Scientist: An arginine on one of the target's strands sits among the nanobody's CDR1 and CDR2 side chains. The target is a Knr4/Smi1-like domain-containing protein from Cystobacterineae, possibly just one domain.

Target sequence: MMPYAMKELLKYINGFEPAFSDQAQGASAVEVSRLESLLKRPLPSHYKDFLLSMGRSMGSLREEDTDFAIGRILKFYETSKRHPPRRYIFIGAQLVDTYGRFLLDCGEATEQADCPVVQADPEEPFKNEDHIVPLYGPLKDMLFLMAFSRKRMALLEHRRRFLPSLVRSGTGNVRIVAPSLVGAIDETLLQLGFQTLPYTSPLTPLYERGDAAFYVDRSSQGGGLSAELAARDEREFGRLVEVIQDSTTLV

Starting nanobody: QVQLQESGGGLVQAGGSLRLSCTVSGRLFSNNMLGWFRQAAGKGREFVAAMFWDSDQTYHTDSVKGRFTISKDSAKNTMYLQMNSLKPEDTAVYYCAHLLRPPFFYEAKFYRNWGQGTQVTVSS

Co-folded model of the target and the binder:
């Protein structure tokens, strides 16, 4: 039985790339059971669903600089002398291992659907949490953001990233504009005729208009924000950029 | 592994100009950013400017906007910080650094790889 979250993701991707299901290859039940045995815990359900759906190959969804394949994960747990603390699950790496490791940060919970994605330095002991930083929200958010950016937005010829304006605090430290920016972005995009998609958490809103697409990417830790617009038509793209910059503090 | 090396620091009079360079060895990927930070004596590292490696989009903190310009030369794998109208308050060690994803571009703790720094001293 295919789990609901990954059915939804595959259906979404197939809307843009009908052959994608031929590229995606799930891990076997034996491979998933082996991983759970090595971890001595059940996998979060969305990660297990991911592995059973795309755990051998993510097809064209995979970014060239990453590897989330179960073979790498099993080899790590089978051969490495140092494993992450129980709160973390190693789920992937940069293609050049010296850049980092992707982990799920599940805390102490042993029964949960999803966990935030964090990055650890591959050369540091996993016990030094100063070297483990947030990277995405929940795994489901990461996967849908990848699909939105690489499959939906890739169909649109004009793209531009946005970052928040920064303000100086009384101590001289830079910080992002307060939560009112998130509300201003949402109001602006709805007024421009975008609709929100239902796939992701409030940390990763996805906006769709047919001829244009927009996402906001937040982290649950640290308050970071970035966004990106894509549009089909150059003139409309320019107009949308102007309205967004005039109506929000995005730059 | 991405390695970064700054150069171009030195002593300059107030009102003067200086161009810092950051040479990158290793591969940079889509959505990666490079940033400039500075650290005055007794202070933490302060965000100065950042850019996406795969586009021409750049960002500057308000205190240097209009005076400093971040840029790159992709053929030379080099990022620059052109600093004009320098003030004594700009005196610091300047660092370049590498960030995997944008949401935390203003926070030093999220930058993974750092150069060793180059001293900029602005005399009055």

Numbering is sequential along each chain, rather than by an antibody scheme. How do they meet?

Colleague: That arginine is target Arg161, which forms a salt bridge with binder Asp54. CDR3 spreads over target Pro134, Leu135, Leu163, Leu166 and the loop around Gly224. All structures and binding effects here are predicted; nothing has been made or tested. Each mutant is compared with the template, the best design so far.

Scientist: What does F105Y in CDR3 do?

Colleague: It is predicted to be tolerated, with no gain, so the template stays. The ring still lies against target Leu163 and Leu166, and the added hydroxyl can hydrogen-bond to the Pro164 backbone. Elsewhere, binder Arg101 trades some contacts.

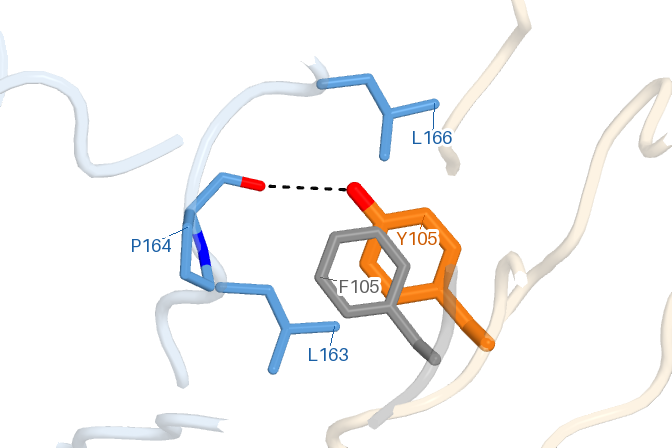
F105Y beside target Leu163, Pro164 and Leu166, with the old side chain gray, the new one orange and the target's residues blue. Throughout, dashed lines are the polar contacts of just the one model drawn; some don't hold up in repeat predictions, and the text doesn't count them.

Scientist: And F105Y together with nearby P103A?

Colleague: This mutant comes out ahead in the prediction and becomes the template. Since F105Y alone is neutral, P103A makes the difference, at least alongside tyrosine. Alanine stays against target Gly224 and Leu225 but gives up Ser226 and a backbone hydrogen bond to Leu225. Those losses don't explain the gain; perhaps removing proline lets the loop settle differently.

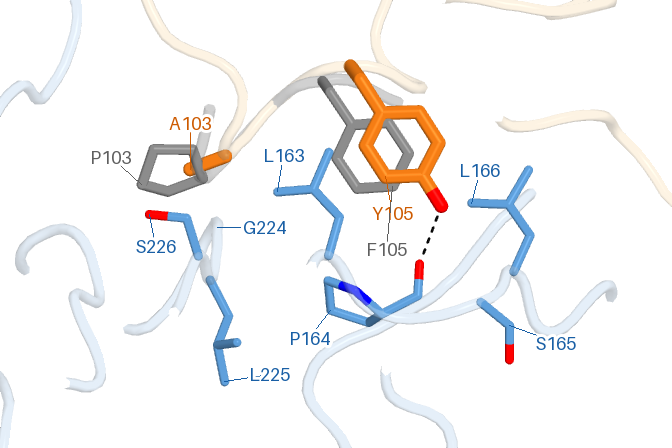
P103A and F105Y with target Leu163 to Leu166 and Gly224 to Ser226.

Scientist: What about F29L and N32H in CDR1, with L100I and E107R in CDR3?

Colleague: Predicted affinity increases, and all four carry forward. His32 reaches target Tyr99, which the asparagine never steadily touched, and Ile100 keeps leucine's contact with that ring. Leu29 retains target Asp65 but loses Val96, while Arg107, like the glutamate, only grazes target Val174. No swap can be credited separately.

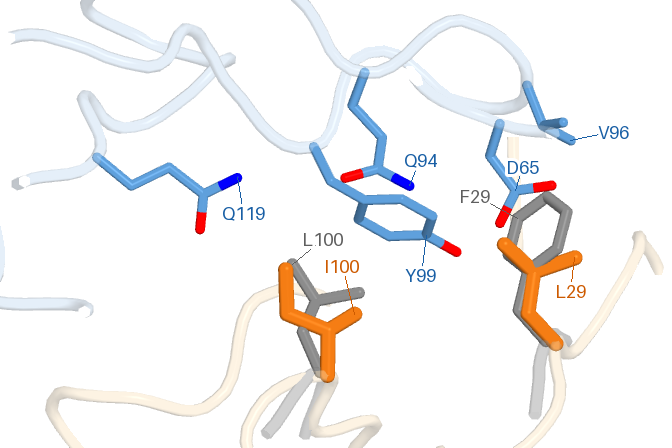
F29L and L100I near target Asp65, Val96 and Tyr99.

Scientist: Suppose CDR2 takes D54S, S55W and Y59G, and CDR3 takes P102Q?

Colleague: That is predicted to be severely damaging, and the model cannot place the binder reliably. Serine cannot replace Asp54's salt bridge to target Arg161, and glycine removes the ring covering target Leu163 and Val251. Pro102 also touches Leu163 in the template, and tryptophan adds bulk near Arg161. Any of these could contribute.

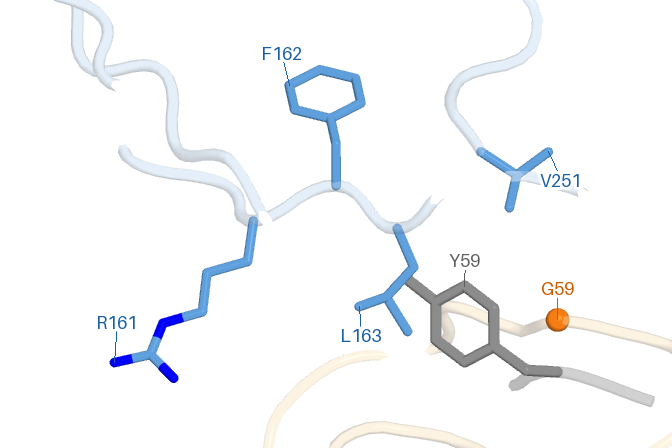
Y59G near target Arg161, Phe162, Leu163 and Val251.

Scientist: How does S30R in CDR1 fare?

Colleague: Predicted affinity is about level, so the serine stays. It only skims target Arg161, whereas arginine forms a salt bridge with target Glu228 but approaches the positive Arg159 and Arg161. Attraction and repulsion may cancel.

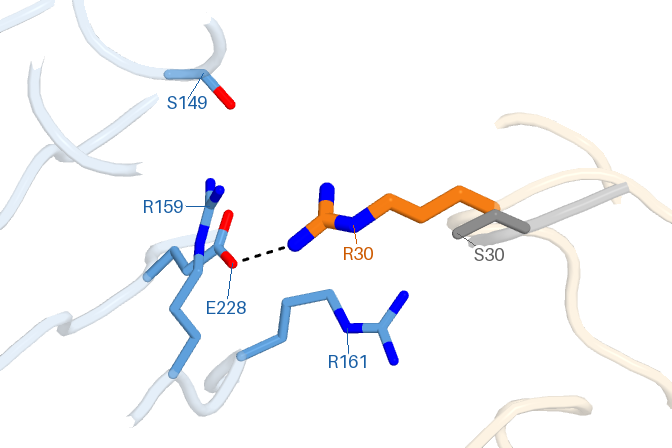
S30R among target Arg159, Arg161 and Glu228.

Scientist: Take F52V and Y59H in CDR2, plus R101K and F104L in CDR3.

Colleague: The mutant comes out far behind in the prediction. Val52 loses target Leu163 and hardly reaches Arg161, His59 loses target Val251, and Asp54's salt bridge disappears. Leu104 shifts from target Gly224 to Ser220. Lys101 preserves arginine's contacts, so the shrunken aromatic side chains seem likelier causes.

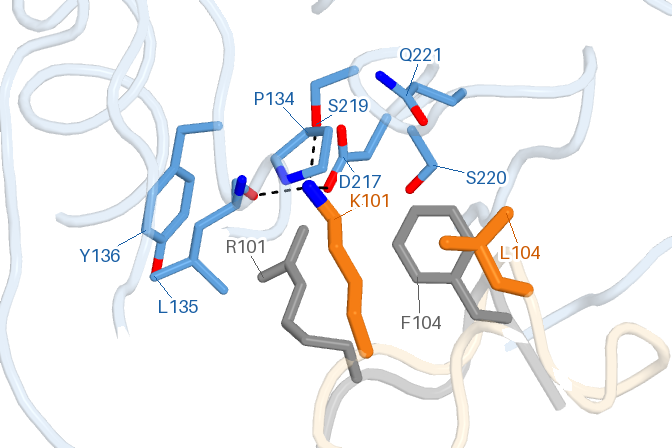
R101K and F104L near target Leu135, Asp217, Ser219 and Ser220.

Scientist: What happens with Y59D, R101H, Y106Q and K109L?

Colleague: They are computed to be highly unfavorable, leaving no dependable docked structure. In the template, Tyr106 covers target Leu166, Val174 and Ile176, a greasy patch that polar glutamine should suit poorly. The ring at 59 goes too, as does Arg101's salt bridge to target Asp217. Lys109 has no stable contact to lose. The effects can't be separated here.

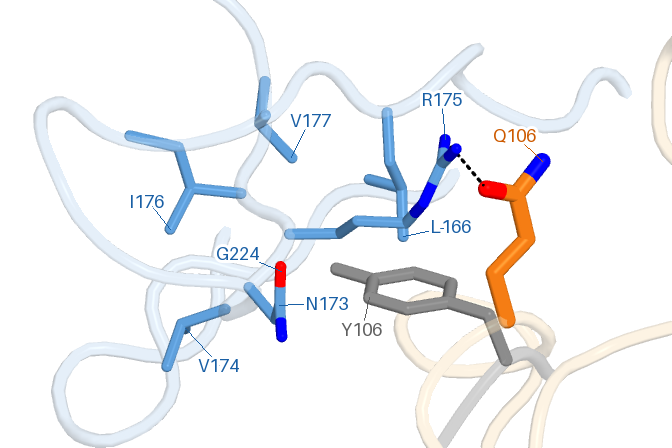
Y106Q beside target Leu166, Val174 and Ile176.

Scientist: And the pair F52W and I100H?

Colleague: It is predicted to weaken binding greatly. Tryptophan keeps target Arg161 but loses Leu163, so a bigger ring needn't cover more. His100 leaves target Tyr99 and merely brushes Gln94, Gln119 and Leu135. Each swap gives up a hydrophobic contact, and either could be responsible.

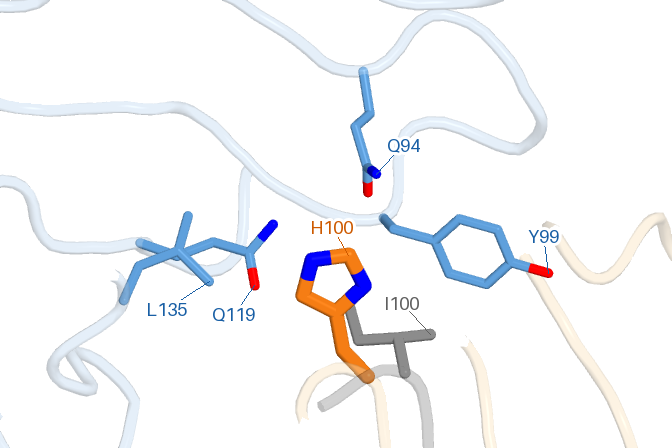
I100H amid target Gln94, Tyr99, Gln119 and Leu135.

Scientist: How about N31T, Q57E, A103R and Y105L, spread over all three CDRs?

Colleague: Predicted affinity decreases sharply, and the binder's placement becomes uncertain. The template's Asn31 and Gln57 hydrogen-bond to target Arg161, the latter to its backbone, and both swaps may disturb that. Arginine could crowd target Gly224 and Leu225, and leucine lacks tyrosine's hydroxyl for the target backbone. None is isolated.

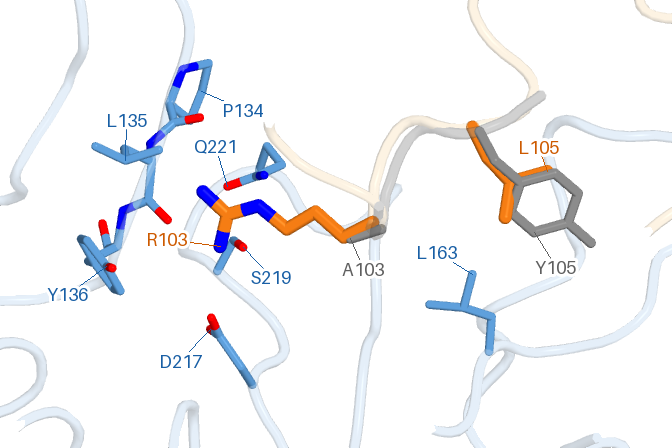
A103R and Y105L, laid onto the template's pose, near target Leu135, Leu163 and Asp217.

Scientist: What do S55R and Y106F do?

Colleague: Together they are predicted to be very damaging. Arg55 puts a positive charge beside target Arg161, which serine only grazes, and gains no compensating salt bridge. Phe106 keeps target Leu166 and Ile176 but loses Val174. Repulsion is plausible, though the missing hydroxyl could matter too.

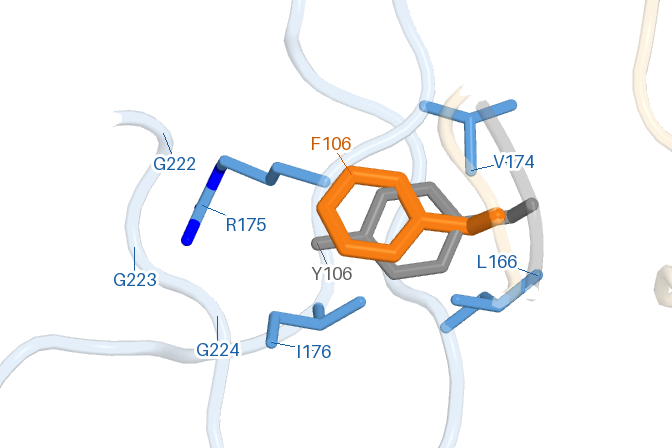
Y106F beside target Leu166, Val174 and Ile176.

Scientist: What about R101N alone, in CDR3?

Colleague: It is predicted to strengthen binding and joins the template. Asparagine gives up the salt bridge to target Asp217, stays against Leu135, and moves the hydrogen bond from Leu135's backbone to Pro134's. Binder Leu29 gains target Val96 and Tyr99, while Ile100 shifts from Tyr99 to target Gln119. The shorter side chain may let the loops seat better.

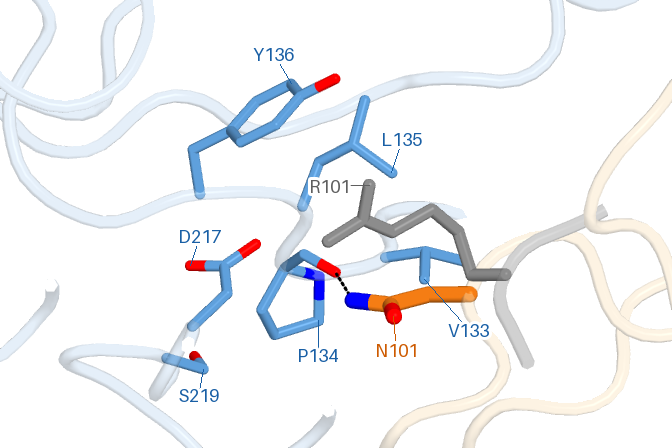
R101N near target Pro134, Leu135 and Asp217.

Scientist: And L28F in CDR1 with Y59F in CDR2?

Colleague: The prediction is essentially unchanged, so neither is kept. Phe59 still covers target Leu163 and Val251 without the hydrogen bond to Val251's backbone, suggesting the ring matters more than the hydroxyl. Phe28 loses leucine's backbone hydrogen bond to target Tyr99 and just skims Asp97.

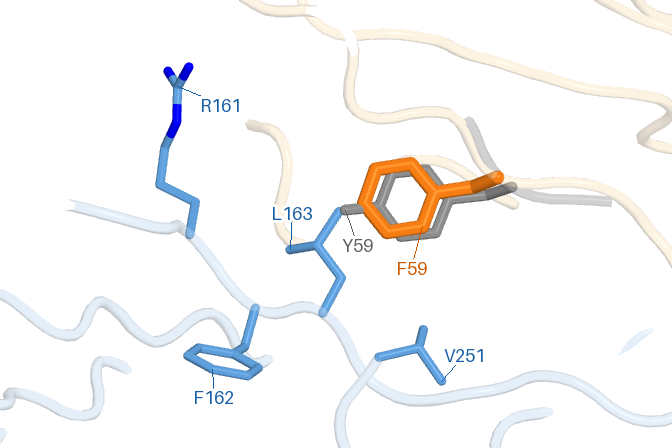
Y59F near target Leu163 and Val251.

Scientist: Where do N31S and Y105W land?

Colleague: Behind the template in the prediction. Ser31 loses the hydrogen bond to target Arg161. Trp105 still touches target Leu163 and Leu166 but loses Pro164, including its backbone hydrogen bond. Phenylalanine also lacks that bond and matches tyrosine in the starting design, so tryptophan's bulk or the serine may matter more.

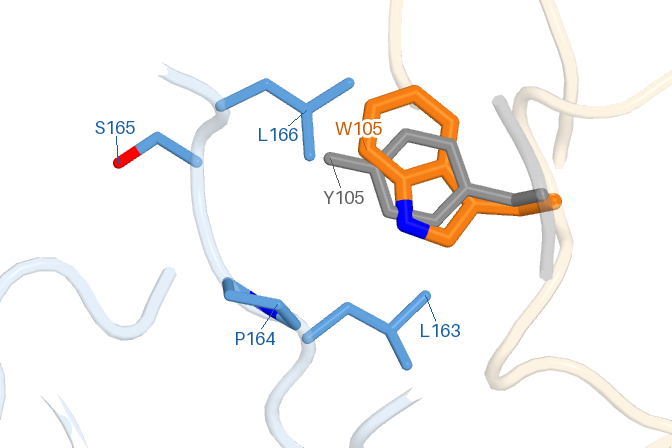
Y105W beside target Leu163 to Leu166.

Scientist: What does Y59D do by itself?

Colleague: It is computed to be strongly unfavorable. Aspartate abandons target Leu163 and Val251 and scarcely reaches Pro164, while binder Pro102 also loses Leu163. A small charged group is probably a poor cover for this hydrophobic surface. That fits the tolerated phenylalanine and the predicted losses in mutants carrying glycine or histidine here.

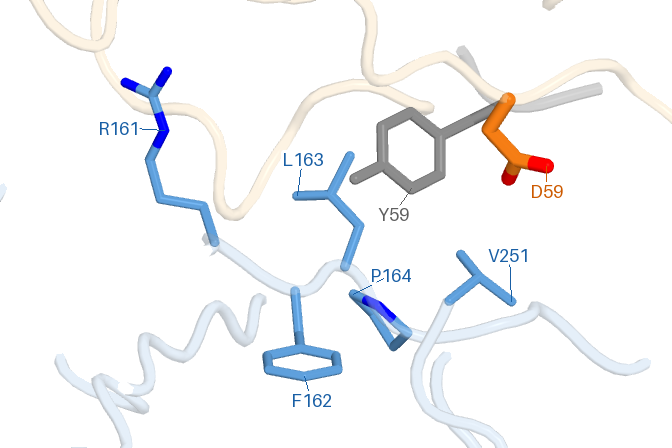
Y59D near target Leu163, Pro164 and Val251.

Scientist: And N31Y, H32Q, S55T and R107S?

Colleague: They are predicted to be tolerated, without advantage, so the template stands. Tyr31 trades a hydrogen bond to target Arg161 for packing against it and a hydrogen bond to Glu228. Gln32 has little contact with target Tyr99, Thr55 grazes Arg161 as serine does, and Ser107 loses arginine's hydrogen bond to the target's Gly222 backbone. Gains may offset losses.

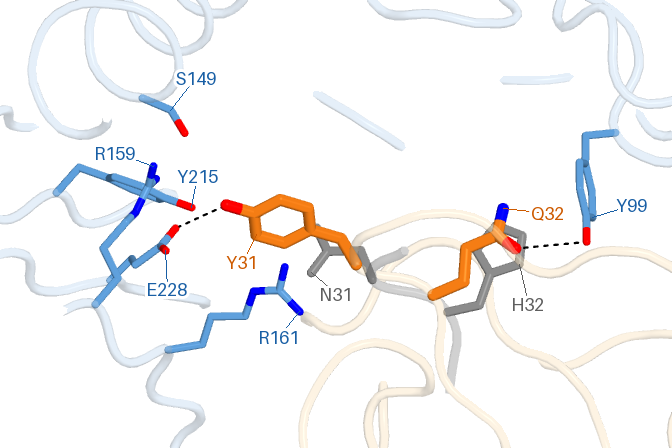
N31Y and H32Q near target Tyr99, Arg161 and Glu228.

Scientist: Which design is best overall?

Colleague: The template carrying F29L, N32H, L100I, R101N, P103A, F105Y and E107R. It comes out far ahead of the start in the prediction, with a confidently modelled interface.

Final nanobody: QVQLQESGGGLVQAGGSLRLSCTVSGRLLSNHMLGWFRQAAGKGREFVAAMFWDSDQTYHTDSVKGRFTISKDSAKNTMYLQMNSLKPEDTAVYYCAHLINPAFYYRAKFYRNWGQGTQVTVSS

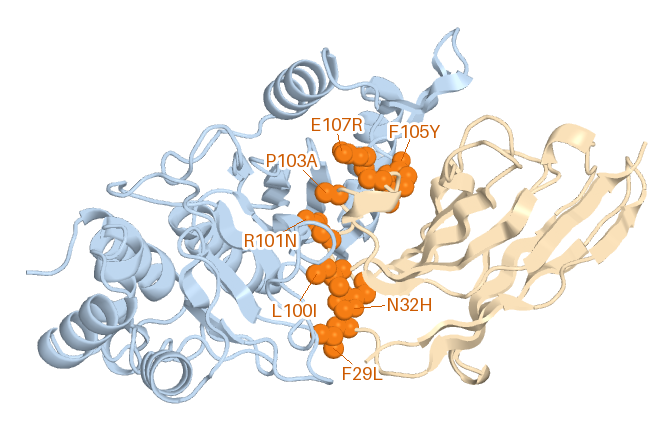
The final complex, with the target pale blue, the binder pale orange and side chains that differ from the start as orange spheres.

Scientist: So what does this target want from a binder?

Colleague: The predictions favor aromatic cover for its hydrophobic surface: tyrosine or phenylalanine at binder position 59 over target Leu163 and Val251, and at 105 over Leu163 and Leu166. In CDR3 they favor asparagine at 101 against the target's Pro134 backbone and, alongside Tyr105, alanine at 103.

Less certainly, since the evidence comes from combined swaps, they favor keeping binder Phe52, Asp54 and Gln57 around target Arg161, a hydrophobic residue at 100, Phe104 by the glycine-rich loop, and Tyr106 over Leu166 and Ile176. Positions 28, 30 to 32 and 107 allow some variety.

Avoid aspartate at 59 above all, and be wary of arginine at 55 and tryptophan at 52 or 105. Salt bridges alone are a poor guide: adding one at 30 brings no predicted gain, while the swap that removes one at 101 is computed to be favorable.